# Fitting a nanobody to a Corynebacterium thioesterase

How do you grip a surface that is part grease and part charge? Our site on a Corynebacterium thioesterase sets a helix rich in small, nonpolar residues beside strands bearing carboxylates. A binder must cover the first without stranding the second away from water and hydrogen-bond partners.

The target: MARMVATVQERPLSAGEIAIFNAHNHGFGELLGLDFTFVSKDEVRAQLEVKPEHHQPWGAANGGLYCSIAESVGSIASFVAAAAPVVGINNNTDFIRSVSDGILEAVATPVQLGRRTHIWCIEMHQAGKLIARTNLRTMVNP

The starting nanobody: DVQLVESGGGLVQPGGSLRLSCAASESTIGFYSMAWYRQGPGEQRELVAVINSDLDIDYADSVKGRFTISRDNAKNMVYLLMSNLRPEDTAVYYCNRNGNRPWGQGTQVTVSS

Folding the sequences together gives this model.
């Protein structure tokens, strides 16, 4: 993890480095089935296959899934950009379209990278359509 | 559940070649990075090679130039062609989708003079 943070300051992670990162991304990201696909200091991408475990009782993906994807992807993006510990302090997510299956693709890009706080935009798409959009505020060195 | 079944291991002399195969039980692997890992006696599992969905490839330094990873998404297969094998390549080789559990049983490769 620390070695990869140093690498990412110079270049995006390679396919092999991303595979190692994903293999060590235990906890909530693993529980969700989140799979990082691109990691750099100013852009992070991930994907997730929507499965029944992600559904609300009526069959569509729970709105909290989008919040959770964005929290994970945005926090990693913030951590990589800061090269320092971060915590999320606000997650504002708009639920735009419902989905029930297939691949969601998330892209985090910076809105503002301050010394003590970051704001990241996370857009989630399926087949080119915008599904959800998050502004995530993080605190650096909390 | 997606199951990954590794095959093609065996006993080979140094300098020899083997081709490992990984068969997936369901046809979803085209969306994912697929990788070969290995675990030698008393060692941690290590990444050997990865091929992502865009066909970008990365190899561990120890195997670069000797091993070739490839995929056939129509057949739901991933391959590892191993050439110029060395005793230090002796390990159980695992095919895996991006490090996610569960892991398969693996296939044993033994390189012995």
């Amino acid at each position: 993890m620390a070695r990869m943070v140093a690498t990412v300051q110079e270049r995006p992670l390679s396919a092999g480095e991303i595979a190692i990162f994903n293999a060590h991304n235990h906890g909530f990201g693993e529980l969700l089935g989140l799979d990082f696909t691109f990691v750099s200091k100013d852009e992070v991408r991930a994907q997730l296959e929507v499965k029944p475990e992600h559904h609300q009782p009526w069959g569509a993906a729970n709105g909290g899934l989008y919040c959770s994807i964005a929290e994970s992807v945005g926090s990693i993006a913030s951590f990589v950009a800061a090269a320092a510990p971060v915590v999320g302090i606000n997650n504002n997510t708009d639920f735009i379209r419902s989905v029930s299956d297939g691949i969601l693709e998330a892209v985090a890009t910076p809105v503002q990278l301050g010394r003590r706080t970051h704001i990241w935009c996370i857009e989630m798409h399926q087949a080119g359509k915008l599904i959800a959009r998050t502004n995530l505020r993080t605190m650096v060195n909390p | 559940d997606v199951q990954l079944v590794e095959s093609g291991g065996g006993l080979v002399q140094p300098g020899g070649s083997l081709r490992l195969s990984c068969a997936a039980s369901e046809s979803t692997i085209g969306f994912y990075s697929m990788a070969w890992y290995r675990q030698g006696p008393g060692e941690q599992r290590e990444l050997v090679a990865v091929i992502n969905s865009d066909l970008d490839i990365d190899y561990a330094d120890s195997v670069k130039g000797r091993f070739t990873i490839s995929r056939d998404n129509a057949k739901n297969m991933v391959y590892l062609l191993m050439s110029n094998l060395r005793p230090e390549d002796t390990a159980v080789y695992y095919c895996n989708r991006n490090g996610n559990r569960p892991w398969g049983q693996g296939t044993q490769v033994t390189v012995s003079s």

All structures and effects here are computed, so real binding may differ. Numbering runs sequentially along each chain, without an antibody scheme.

Initially, the binder's L47, V50 and D58 lie against the target's helix around A15 to I20. Its CDR1 loop meets target Q47, E49 and I103, while CDR3 reaches N22, E30 and D35. Each mutant is compared with the reference, our best design so far.

## 1. Y32F and R97K

With Y32F and R97K, the binder is predicted to bind more readily. Losing its hydroxyl, CDR1 residue 32 trades a hydrogen bond to target E49 for packing against D35, Q47 and I103. In CDR3, R97 sits near the target's positive K51, whereas K97 makes no lasting contact, perhaps easing repulsion. Binder N98 also exchanges packing on target N22 for hydrogen bonds to N22 and the F36 backbone. Either replacement could be responsible, and both enter the reference.

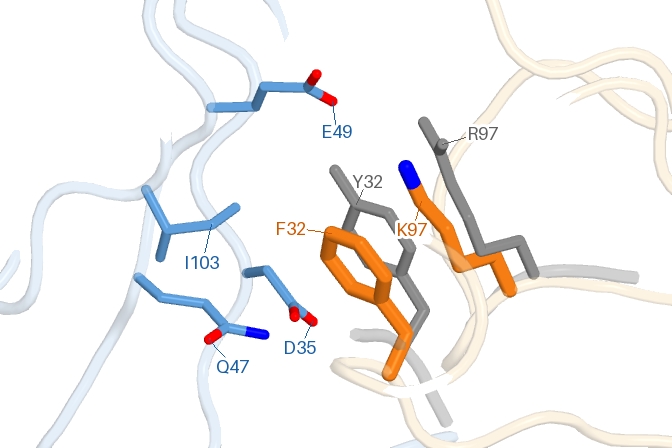
Y32F and R97K with target D35, Q47, E49 and I103; old side chains are gray, new ones orange and target residues blue. In every panel, a dashed line is a polar contact in that particular model; the text counts only contacts that most of the models share.

## 2. D58V and N100S

The D58V, N100S mutant is predicted to associate far less readily than the reference. In CDR2, D58 hydrogen-bonds to target S14 and the G16 backbone, which valine's side chain cannot do. In CDR3, serine may be too short to keep N100's bond to target D35. The mutant has no reliable placement, so these explanations are inferences.

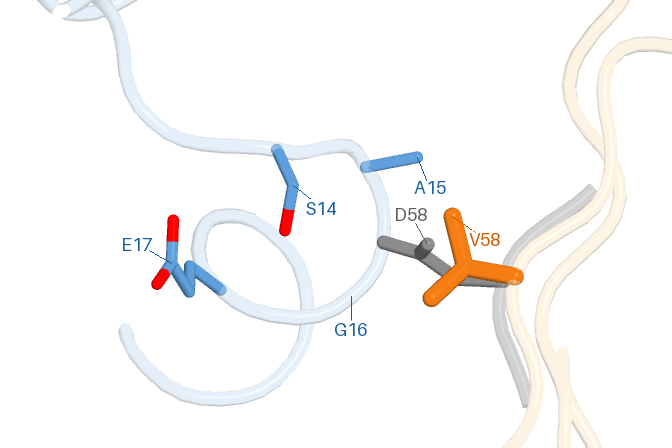
D58V laid onto the reference pose, beside target S14, A15, G16 and E17.

## 3. E26Y and F32H

Frankly, E26Y with F32H looks like a large step backward in predicted binding. Removing the binder's E26 from near target E49 ought to relieve repulsion, but histidine offers a smaller, more polar ring where F32 packs against target D35, Q47 and I103. That cost may dominate, though no trustworthy complex emerges to tell us.

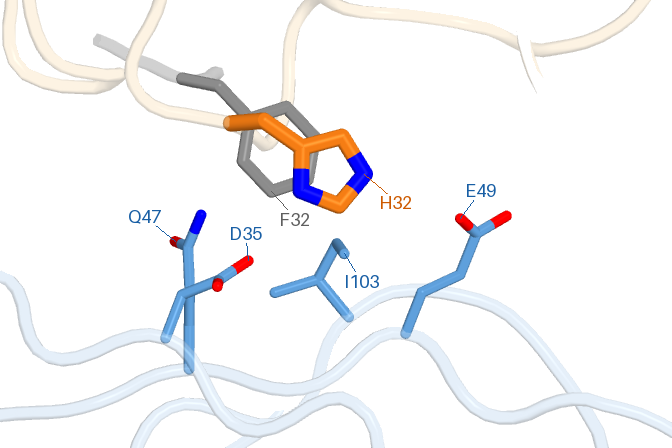
F32H near target D35, Q47, E49 and I103.

## 4. F32I and N100S

In silico, F32I with N100S should sharply lower affinity. Isoleucine is nonpolar, but its branched shape may not replace a flat ring against the target's strands. Serine again endangers the bond to target D35. With the docking uncertain, we cannot divide the blame.

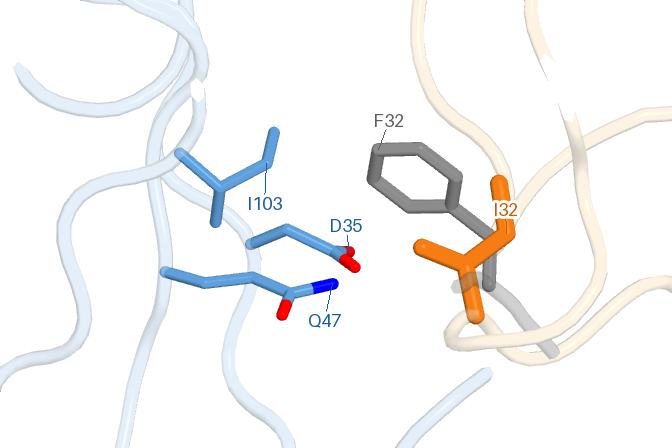
F32I beside target D35, Q47 and I103.

## 5. T28S and F32N

With T28S and F32N present, we expect the binder's hold to loosen greatly, and its position becomes uncertain. Binder T28 only grazes target E49, so the likelier cause is small, polar asparagine giving up the packing of F32.

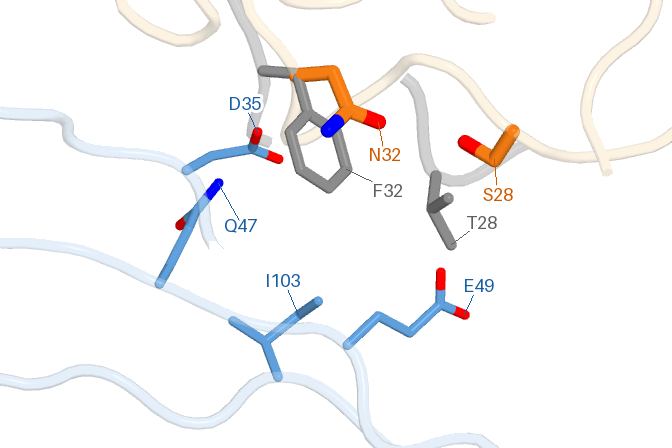
F32N and T28S with target D35, Q47, E49 and I103.

## 6. N100I and R101N

Grafting N100I and R101N onto the reference improves its predicted grip. In CDR3, residue 100 swaps its hydrogen bond to target D35 for packing against N22 and D35. Residue 101 still lies against target E30, with a neutral hydrogen bond succeeding the salt bridge. Binder Y37 gains packing on target A23, and L47 and V50 on A19, suggesting a closer seat on the helix. We carry both replacements forward without knowing their separate shares.

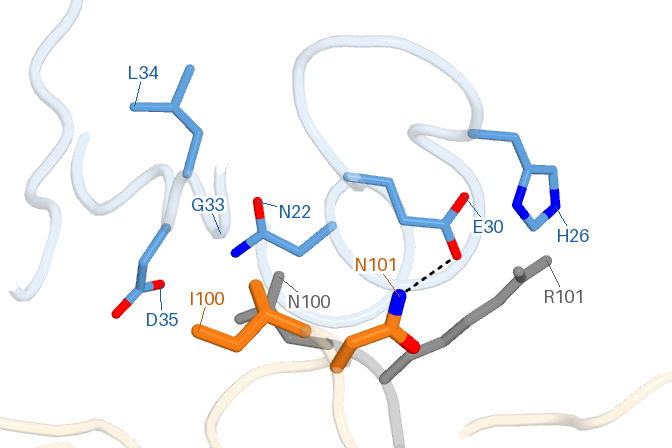
N100I and R101N among target N22, H26, E30, G33, L34 and D35.

## 7. G30S and F32Y

Given G30S and F32Y, the binder is expected to bind more readily. Tyrosine restores the hydrogen bond to target E49, where the reference's phenylalanine now packs only on I103. Binder residue 30 makes no persistent contact before or after, though serine might stiffen CDR1. Both join the reference. Each direction of the tyrosine–phenylalanine swap has now accompanied a gain, so the companion replacements or the background may matter.

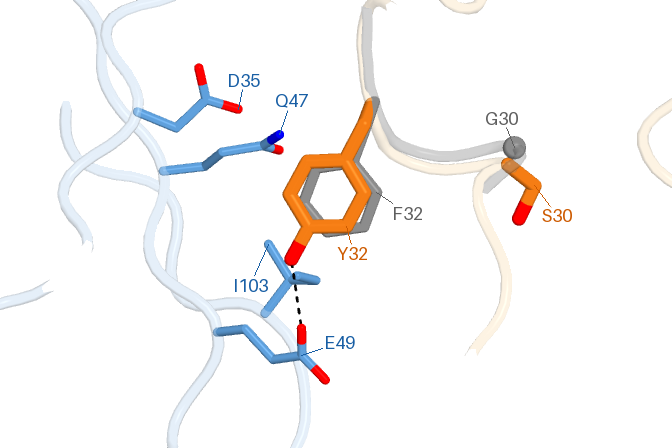
F32Y and G30S with target D35, Q47, E49 and I103.

## 8. L55G and N101R

The L55G, N101R mutant associates far less readily in the prediction. Arginine recovers the salt bridge to target E30, while CDR2 residue 55 stays clear of the target in both forms. The contacts do not explain the loss. Glycine might loosen CDR2, or asparagine might simply suit position 101 better.

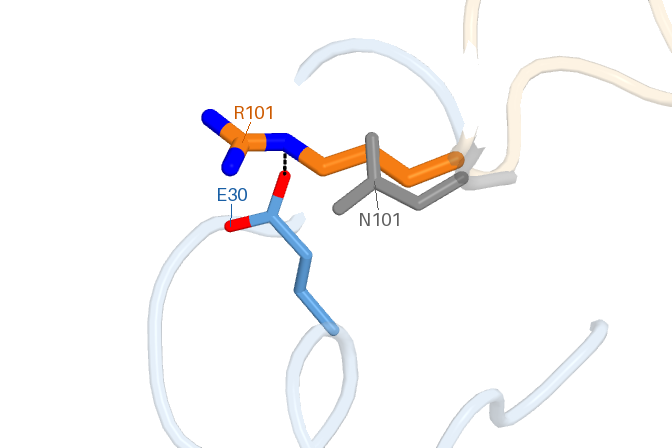
N101R beside target E30.

## 9. Y32F and N101F

Honestly, Y32F with N101F looks like a major setback for predicted binding, with no dependable pose. The replacements remove hydrogen-bond donors facing target E49 and E30, respectively. Earlier references accommodate F32, so suspicion leans toward the greasy ring placed against E30.

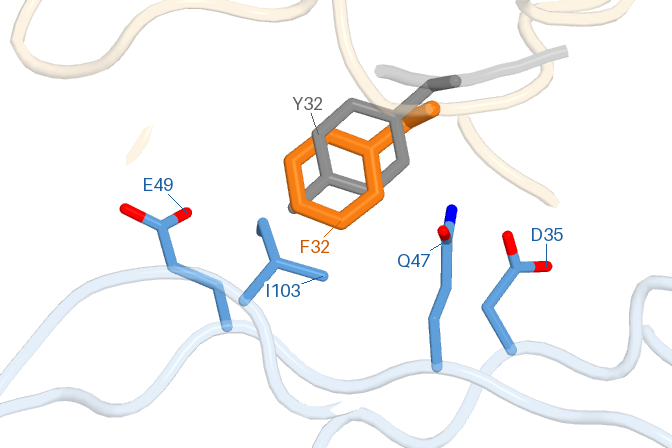
Y32F near target D35, Q47, E49 and I103.

## 10. Y32H and N98D

By computation, Y32H with N98D should greatly reduce affinity, leaving the binding mode unresolved. Binder N98 hydrogen-bonds to target D35 and the F36 backbone; aspartate loses the amide donor and would face D35 with a like charge. Histidine, meanwhile, may fall short of target E49.

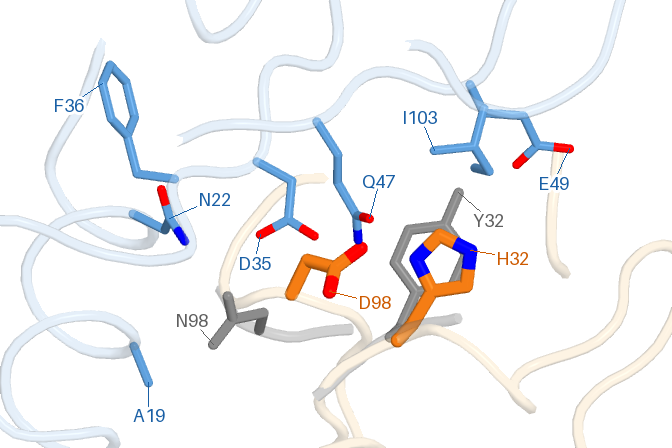
N98D and Y32H laid onto the reference pose, with target A19, N22, D35, F36, Q47, E49 and I103.

## 11. F31S and N98V

Once F31S and N98V are in place, the predicted hold loosens drastically, and no convincing complex forms. Serine gives up the ring that binder F31 rests on target I103. Valine cannot supply N98's side-chain hydrogen bonds. Either loss could be enough.

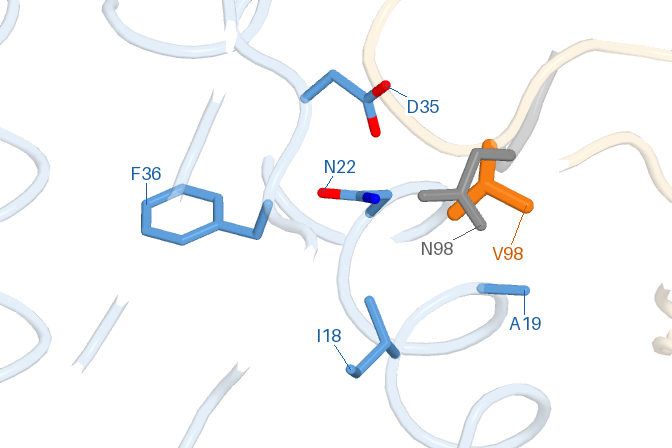
N98V laid onto the reference pose, near target I18, A19, N22, D35 and F36.

## 12. D58A and I100A

Adding D58A and I100A to the reference severely weakens its modelled grip. Alanine removes the carboxylate that engages target S14 and G16, and most of the bulk that lies against N22 and D35. The fit becomes doubtful, plausibly because both patches lose support.

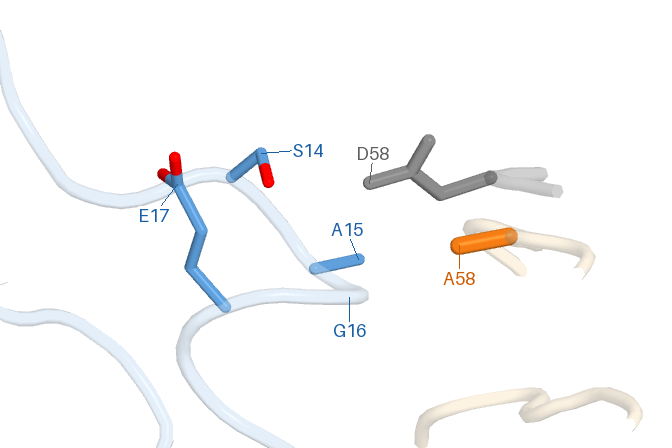
D58A beside target S14, A15, G16 and E17.

## 13. S27N and D58W

Carrying S27N and D58W, the binder is predicted to bind far less readily, without a well-defined orientation. Binder S27 merely brushes target E49. D58, however, sits where the target's helix begins, and exposed backbone NH groups there typically welcome a carboxylate. Tryptophan cannot play that role and may crowd the spot.

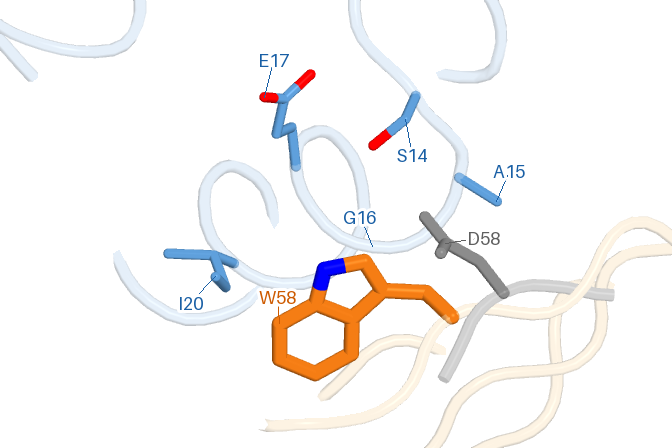
D58W near target S14, A15, G16, E17 and I20.

## 14. S27L and Y32Q

The S27L, Y32Q mutant is expected to associate much less readily than the reference. Glutamine could in principle bond to target E49 as Y32 does, but it lacks the rigid ring. Since binder S27 is peripheral, the ring seems the greater loss, although we have no credible complex to inspect.

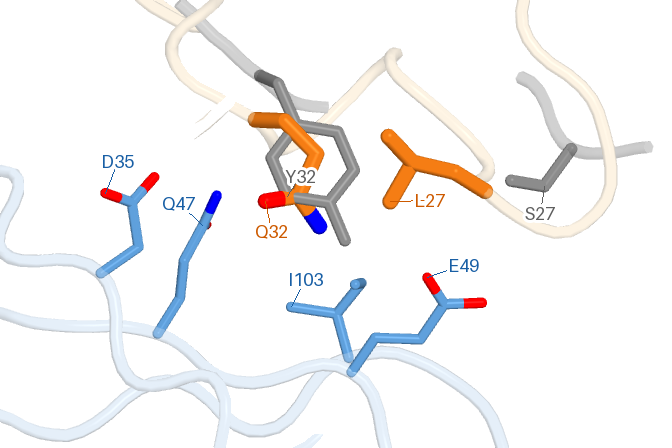
Y32Q and S27L with target D35, Q47, E49 and I103.

## 15. Y32N and D58G

Candidly, Y32N with D58G looks like a steep decline in predicted binding, and the placement is unreliable. Asparagine probably cannot span tyrosine's distance to target E49, and glycine leaves no side chain for S14 or G16.

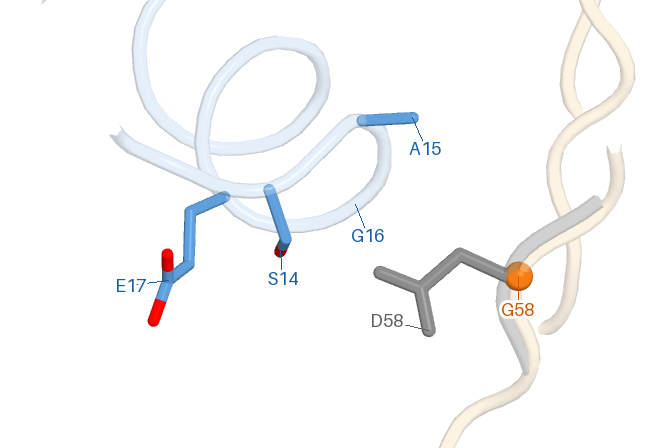
D58G laid onto the reference pose, beside target S14, A15, G16 and E17.

## What this target wants

Our best design is mutant 7, which differs from the start by G30S, R97K, N100I and R101N. It has a confidently modelled interface and is predicted to bind far better than the starting nanobody.

Its sequence: DVQLVESGGGLVQPGGSLRLSCAASESTISFYSMAWYRQGPGEQRELVAVINSDLDIDYADSVKGRFTISRDNAKNMVYLLMSNLRPEDTAVYYCNKNGINPWGQGTQVTVSS

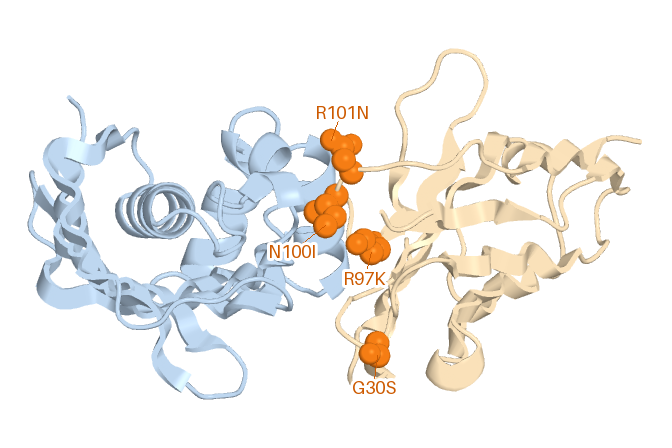
The final complex, with the target pale blue, the binder pale orange and side chains that differ from the start as orange spheres.

Every mutant changes two positions, so these preferences are inferred. In CDR1, the predictions favor F31 against target I103 and a six-membered aromatic ring at 32, here tyrosine bonding to target E49. In CDR2, they favor aspartate at 58 for target S14 and the G16 backbone.

In CDR3, they favor asparagine at 98 for target D35 and F36, isoleucine at 100 against N22 and D35, and asparagine at 101 for E30. Binder K97 is tolerated, although in the final model it lies near the like charge of target K51. Binder Y37, L47, V50 and G99, never varied here, cover the target's helix.

The predictions argue against histidine or nonaromatic residues at binder position 32, giving up D58 or N98, shrinking residue 100, and placing phenylalanine opposite target E30. Above all, they favor keeping the hydrogen-bonding anchors with close nonpolar packing around them.